# Designing a minibinder against serine acetyltransferase

The starting design is a helical minibinder of 83 residues, set against a largely helical face of serine acetyltransferase from a Chloroflexota bacterium.

Target: MYQVKRREPFVFTSRAQKWMSVLRLLWGADEFLSLFLYRVRTALRDLGVPILPRLLYYAGSFLYGVRIDDYVVIEAGIYIPHGQVVITGITRIGRGCYMAPFSGIGLIPGSAIGPTIESNVQVGTGAKILGNLTIGRGARIGTNAVVLKDVPAGATAIGVPARIIERSEGAEK

Starting design: HSKKEILRKIFKIFLKFFEFIGIDVDDYEEYEEEIIDLLMSIVNDDDDIEEKHEKLMSKDPPKASEYRFFLKLILILYIILTN

In silico complex, binder last:
């Protein structure tokens, strides 16, 4: 409970000082709030609630730079550590994916169908994955890579345009 | 209800809510006892709050923001329910 009262300018001597320390430990820039807003937005939209899902979208966009279109389907466990991601189109993202900041998953002009990102994919800072393509399970997308074709499971994509580095046959993972 | 029982009920409510909206909760289930222990230290004003907090946050540092948010939700509801 918060109560507005006259401030005593000089004294934090007891339980108040400890509660302020606890609040400092728990208070921080919460990039997770952007994902939480997205998850609540999609749940409310699925329940048919009008208006509020749109407000939550704008809150996430303004506060964190996270813009995820309504047609995007993201399975549990996505991790967006610092916000600043754009995911557009009819796009699917599997379980446990990691999205570094300034990354984008979206469309080639002229089509509304975006990528299918399978489970446990790591998308590096500034990477772009565009078009109707598949990123295989456990693939790693390098920093600032521009991915315009399928990436096999476990492979690494780097460069502009990205080239595919497959793991050697028989290597674990 | 004891403080611990109230906190555990709230923990399970928010755990189910997070799961329902699509948040992966496997880590929360694994760390349930550590989370409850930290919450008990907080509500009892024990001297080891910061130590327990750092221990929890170090288990998966990239998820620290997520854990802090979850802890805040539990504490807020606990305060509402016990006042």
């Amino acid at each position: 409970m918060y109560q507005v009262k006259r401030r005593e300018p000089f004294v934090f001597t007891s339980r108040a000082q400890k509660w302020m320390s606890v609040l400092r430990l728990l208070w921080g820039a919460d990039e997770f709030l952007s994902l939480f807003l997205y998850r609540v937005r999609t749940a409310l939209r699925d329940l048919g609630v009008p208006i509020l899902p749109r407000l939550l979208y704008y809150a996430g966009s303004f506060l964190y730079g996270v813009r995820i279109d309504d047609y995007v389907v993201i399975e549990a466990g996505i991790y967006i550590p610092h916000g600043q991601v754009v995911i557009t189109g009819i796009t699917r993202i599997g379980r446990g994916c990691y999205m570094a900041p300034f990354s984008g998953i979206g469309l080639i002009p002229g089509s509304a169908i975006g990528p299918t990102i399978e489970s446990n994919v790591q998308v590096g800072t500034g990477a772009k994955i565009l078009g109707n393509l598949t990123i295989g399970r456990g693939a790693r997308i390098g920093t600032n890579a521009v991915v315009l074709k399928d990436v096999p499971a476990g492979a690494t994509a780097i460069g502009v345009p990205a080239r595919i580095i497959e793991r050697s046959e028989g290597a674990e993972k | 209800h004891s403080k611990k029982e109230i906190l555990r009920k709230i923990f399970k409510i928010f755990l189910k809510f997070f799961e329902f909206i699509g948040i992966d909760v496997d880590d929360y289930e694994e760390y349930e006892e550590e989370i409850i222990d930290l919450l008990m230290s907080i509500v009892n004003d024990d001297d080891d709050i910061e130590e327990k907090h750092e221990k929890l946050m170090s288990k998966d540092p990239p998820k620290a923001s997520e854990y802090r948010f979850f802890l805040k939700l539990i504490l807020i509801l606990y305060i509402i329910l016990t006042n």

Binder F17, F18 and I21 in helix 1 and F69 in helix 4 gather around target F32 and F36. Binder R68, L71 and K72, also in helix 4, meet target L26. All structures and binding outcomes here are computed from a modelled interface, not measured.

## 1. I23K/F69V

Binder I23, in a loop, rests on target F32, while F69 touches target F32, L33 and F36. Predicted affinity falls sharply, and no reliable binding arrangement emerges. Adding a charge and removing a ring may both disrupt this hydrophobic cluster.

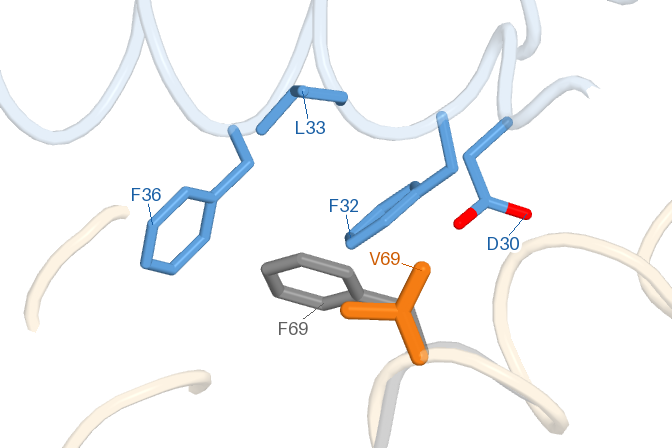
F69V, laid onto the earlier pose, near target F32, L33 and F36, with the old side chain gray, the new one orange and target residues blue. Throughout, dashed lines are the polar contacts of just the one model drawn; some don't hold up in repeat predictions, and the text doesn't count them.

## 2. D24E/K72V/L75R

Binder loop residue D24 grazes target A76 and G77. K72 hydrogen-bonds to the target L26 backbone and pairs with target D30, while nearby L75 brushes L26. Per the model, the variant probably impairs recognition severely. Its placement is uncertain, but arginine may suit the nonpolar surroundings of position 75 poorly.

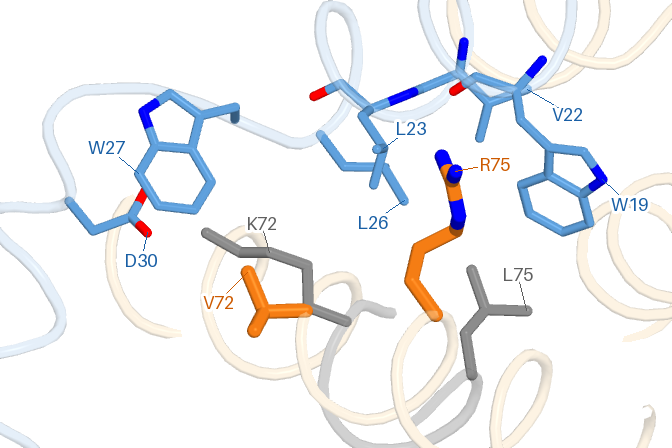
K72V/L75R, laid onto the earlier pose, near target W19, L26 and D30.

## 3. G22Q/N83T

Binder G22, in the loop after helix 1, only skims target R39, A76 and G77, and terminal N83 makes no lasting contact. With both replacements installed, the design is predicted to be a superior binder and becomes the running best. Q22 lies against target R39 and hydrogen-bonds to it through backbone and side chain. This probably explains the gain, since T83 stays clear of the target.

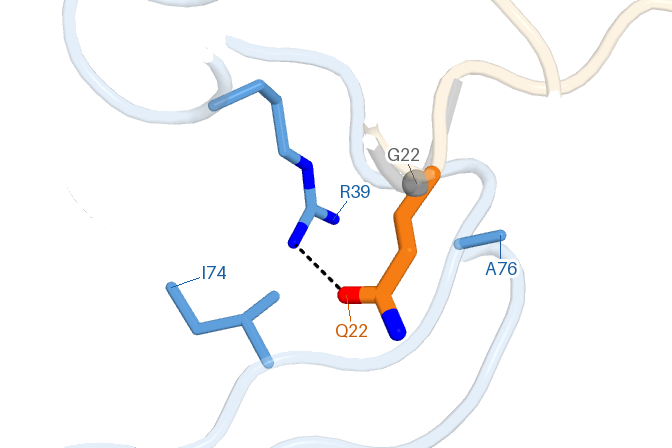
G22Q beside target R39, I74 and A76.

## 4. F20V/I21L/K72R

Binder F20, in helix 1, grazes target A43, I21 touches target F36 and R39, and K72 holds target L26 and D30. The modelled interaction is roughly preserved, and the running best stands. V20 loses contact, L21 additionally reaches target V40, and R72 reproduces the lysine's interactions. Conserved chemistry at 21 and 72 probably explains the tolerance.

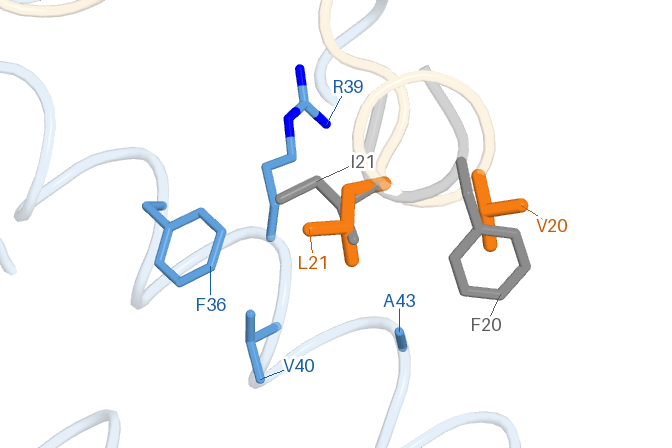
I21L/F20V beside target F36, R39, V40 and A43.

## 5. I21A/H53L

Binder I21 lies against target F36 and R39, and H53, in helix 3, against target L25. The pair is expected to lower affinity greatly. Both new residues keep those neighbours and add others, but binder S65 and K72 lose hydrogen bonds to the target backbone. Alanine may be too small to fill the space at 21.

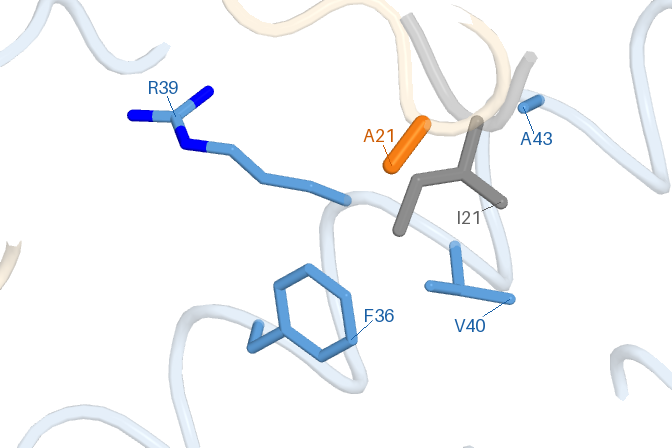
I21A, with the old binder laid onto the new pose, near target F36, R39 and V40.

## 6. I21L/F69L/I79M

Binder I21 and F69 share target F36, while I79, late in helix 4, touches target W19. These replacements greatly reduce predicted affinity, leaving no dependable pose. Since variant 4 tolerates I21L, suspicion falls on I79M or the loss of the ring at 69.

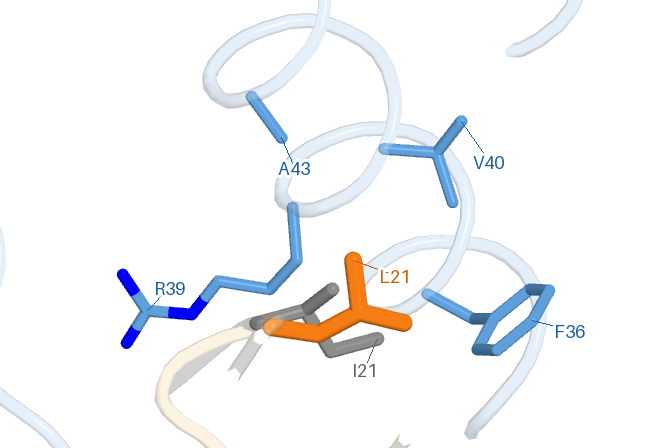
I21L beside target F36, R39, V40 and A43.

## 7. R68K/K72L/I79D

Binder R68 and K72 flank target L26, K72 also pairs with target D30, and I79 meets target W19. Predicted affinity rises, making this the running best. K68 reaches target A29 and hydrogen-bonds to the target W27 backbone. L72 gives up lysine's polar interactions but keeps L26, and D79 forms a salt bridge with target R15 while retaining W19. Nonpolar cover for L26, with polar links on either side, plausibly helps, though no replacement is isolated.

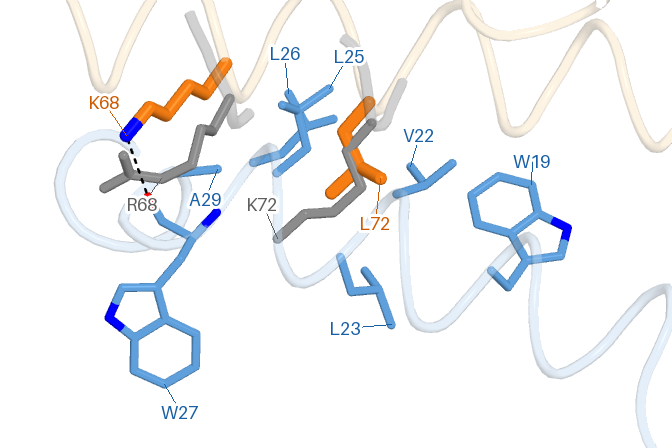
R68K/K72L around target L26, W27 and A29.

## 8. F20W/E50I/E66D

Binder F20 now rests on target A43 and L47, E50 in helix 3 has no stable partner, and E66 in helix 4 touches target F32. Per the model, recognition is probably much impaired. W20 and D66 keep their partners and I50 finds none, but binder I42, I49 and H53 lose interactions with target L25. The bulkier tryptophan may shift the binder, loosening that distant patch.

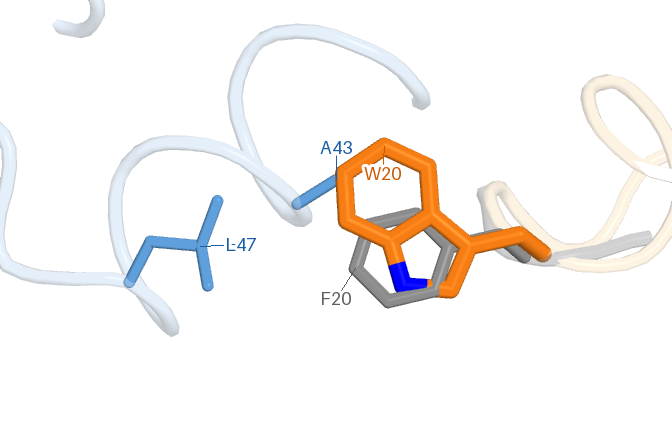
F20W beside target A43 and L47.

## 9. Q22G/H53Y/K68R

Binder Q22 engages target R39, while H53 and K68 hydrogen-bond to the backbones of target L25 and W27, respectively. With these replacements, the design is predicted to be an inferior binder. Y53 preserves histidine's interactions, but G22 releases R39 and R68 lacks the W27 bond, so the two reversions are the likelier causes.

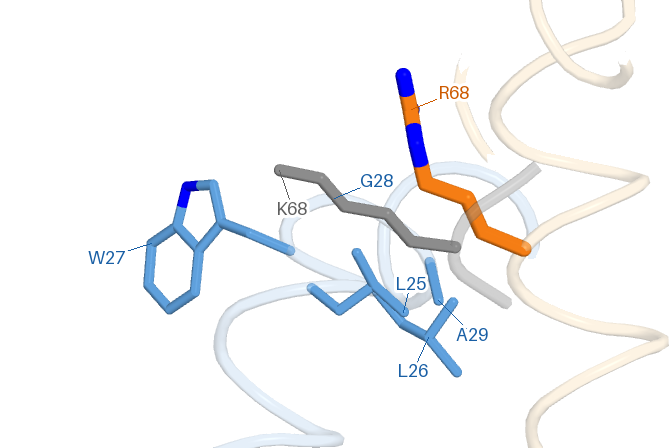
K68R beside target L26, W27 and A29.

## 10. F17G/F20V/F69L

Binder F17 touches target F36, F20 touches target A43 and L47, and F69 spans target A29, F32, L33 and F36. The modelled interaction is greatly weakened, with no trustworthy placement. Removing these rings probably hollows out the hydrophobic interface, and glycine may also destabilize helix 1.

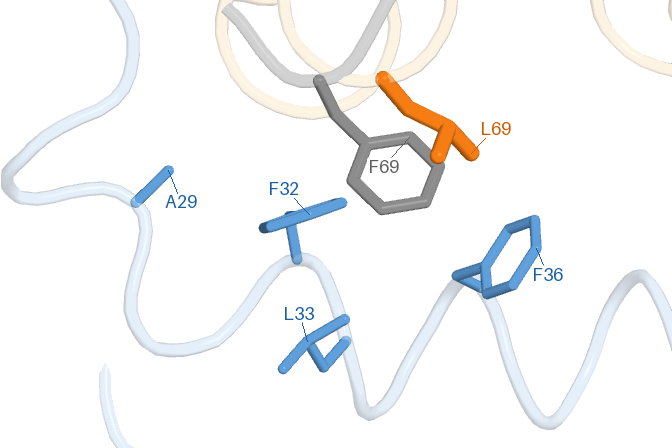
F69L beside target A29, F32, L33 and F36.

## 11. I76T/D79N

Binder I76 and D79, in helix 4, both touch target W19, and D79 pairs with target R15. The replacements are expected to lower affinity steeply. Neither new residue holds the target, and binder I42 in helix 2 loses target L25. Threonine offers less nonpolar surface and neutral asparagine cannot form a salt bridge, which probably frees this end of the helix.

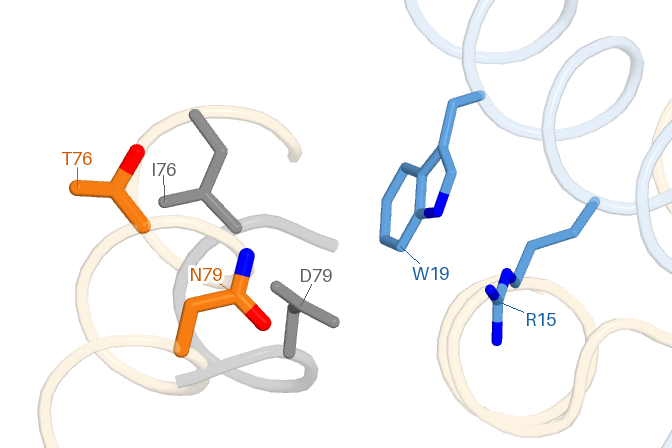
D79N/I76T beside target R15 and W19.

## 12. I21E/L75W

Binder I21 contacts target F36, R39 and A43, and L75 contacts target W19. This pair sharply reduces predicted affinity, and the model cannot settle on a pose. Glutamate may be costly to bury beside F36 despite the nearby arginine, and tryptophan may crowd W19.

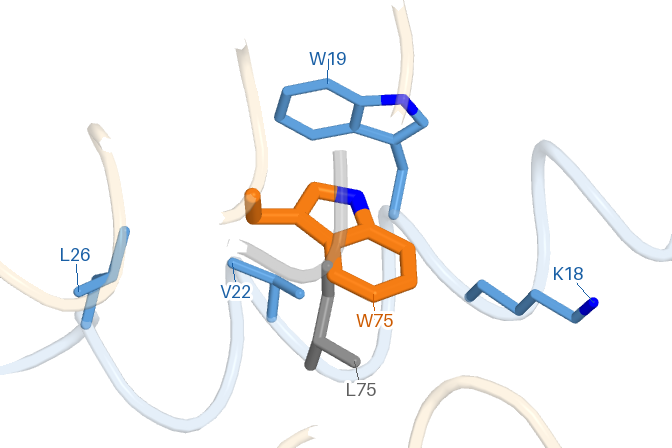
L75W beside target K18, W19, V22 and L26.

## 13. I23M/E50R/L71Y

Binder I23 touches target F32, L71 touches target L26, and E50 has no regular partner. Predicted affinity drops steeply. With no reliable complex, the cause is unresolved, though flexible methionine and larger tyrosine could each disturb a close nonpolar fit.

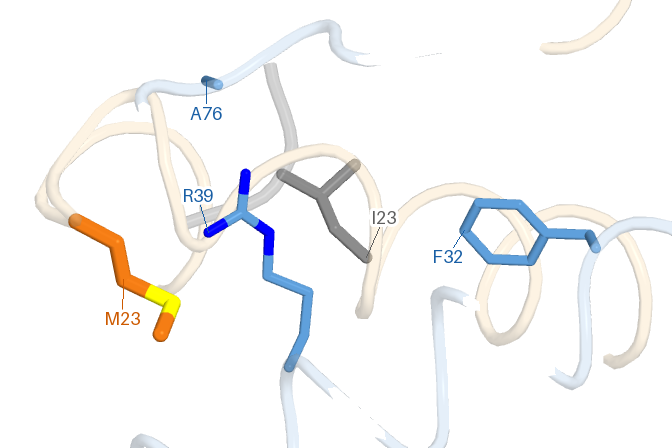
I23M, laid onto the earlier pose, near target F32, R39 and A76.

## 14. F18W/I42G/D79N

Binder F18 spans target F32 and F36, I42 meets target L25, and D79 holds target R15 and W19. Per the model, the variant probably damages recognition badly. W18 keeps only F36, G42 loses contact, and N79 merely brushes target K18. Binder H53 loses its hydrogen bond and P62 releases target Y79, suggesting that several patches loosen together.

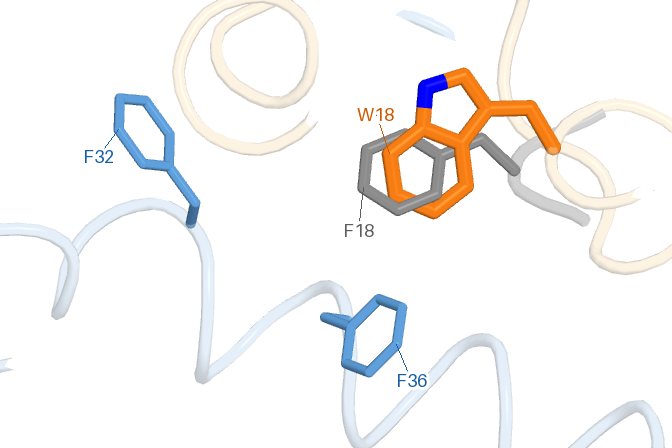
F18W beside target F32 and F36.

## 15. I21K/E66R/D79E

Binder I21 sits by target F36, R39 and A43, E66 by target F32, and D79 by target R15 and W19. So changed, the design is predicted to be a far inferior binder, without a credible pose. Lysine at 21 would put positive charge in a nonpolar site next to target R39, a plausible but unisolated cause.

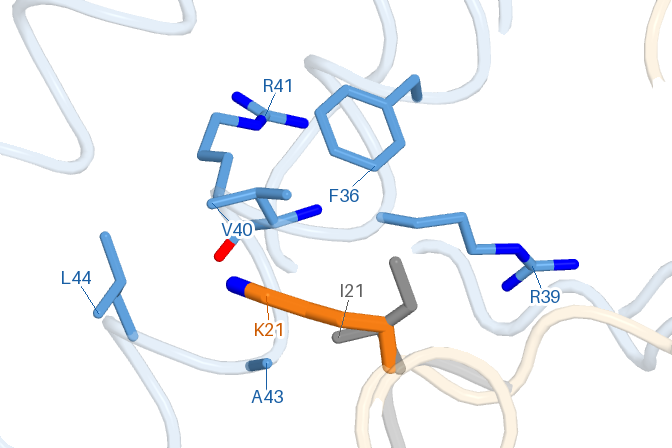
I21K, laid onto the earlier pose, near target F36, R39 and A43.

## 16. F17L/Q22V

Binder F17 rests on target F36, and Q22 lies along target R39, hydrogen-bonding through its backbone. The modelled interaction is much weakened, and the binder's position is uncertain. Leucine lacks a flat aromatic face for F36, and branched valine may strain the loop.

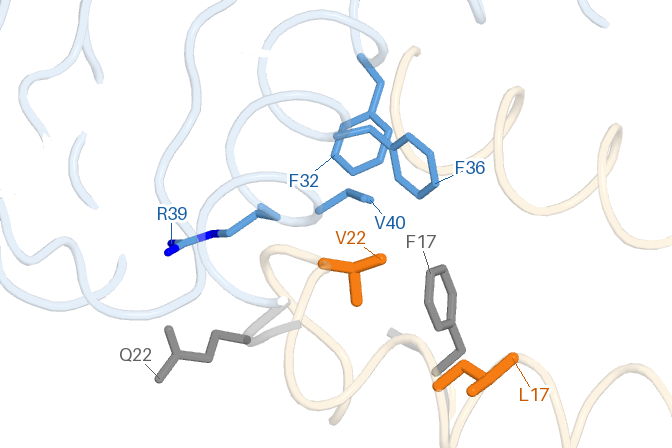
Q22V/F17L, laid onto the earlier pose, near target F36 and R39.

## 17. K68R/L72M

Binder K68 and L72 both contact target L26, and K68 also reaches target A29 and the W27 backbone. These conservative replacements are expected to lower affinity greatly. Nonpolar contacts persist and binder S65 gains hydrogen bonds, but R68 again lacks the W27 bond. Lysine may fit that site better, although the contacts hardly explain so large a loss.

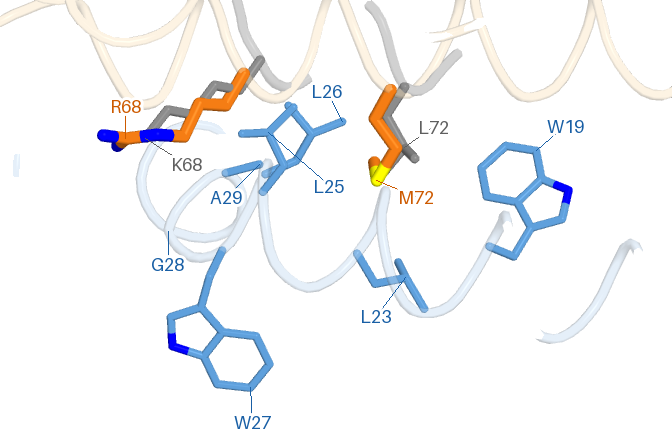
K68R/L72M around target L26, W27 and A29.

## 18. H53R/E54D/P62L

Binder H53 touches target L25 and bonds to its backbone, neighbouring E54 has no steady partner, and loop residue P62 touches and hydrogen-bonds to target Y79. The replacements enhance predicted affinity and are carried forward. R53 keeps histidine's interactions, D54 remains unengaged, and L62 touches Y79 without the hydrogen bond. These contacts do not explain the gain.

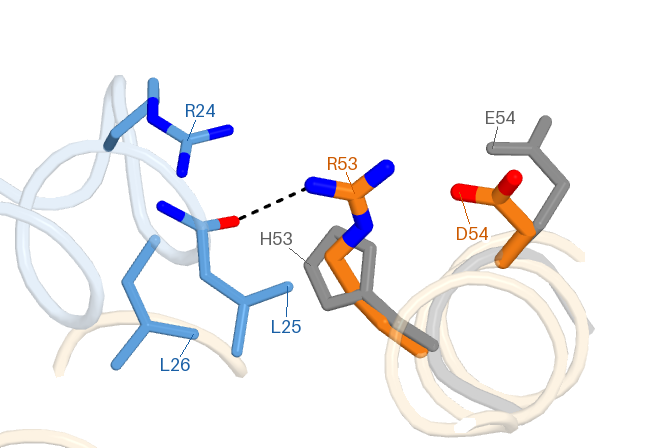
H53R/E54D near target R24, L25 and L26.

## The final design

Variant 18 is the overall best, combining G22Q/N83T, R68K/K72L/I79D and H53R/E54D/P62L. It has a confidently modelled interface and is predicted to bind far better than the starting design.

Final design: HSKKEILRKIFKIFLKFFEFIQIDVDDYEEYEEEIIDLLMSIVNDDDDIEEKRDKLMSKDPLKASEYKFFLLLILILYDILTT

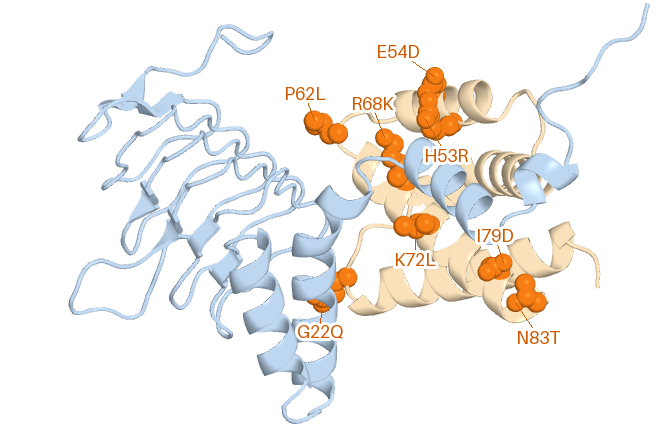
The final complex, with the target pale blue, the binder pale orange and side chains that differ from the start as orange spheres.

## What this target wants from a binder

The predictions favor a hydrophobic centre over target F32 and F36: phenylalanines at binder 17, 18 and 69, isoleucine or leucine at 21, and isoleucine at 23. Aliphatic residues cover target L25 (binder I42 and I49), L26 (binder L71 and L72) and W19 (binder I76), while binder F20 reaches target A43 and L47, and L62 meets target Y79.

Around these patches, they favor binder K68 for the target W27 backbone, a hydrogen-bond donor such as R53 for the target L25 backbone, and D79 opposite target R15. Binder Q22 accompanies a predicted gain, although its contact with target R39 is not evident in the final complex.

The predictions disfavor smaller side chains at binder 17 and 69, charge or alanine at 21, tryptophan at 18, 20 or 75, a return to arginine at 68, and asparagine at 79. Every variant combines replacements, so each single-position preference remains an inference.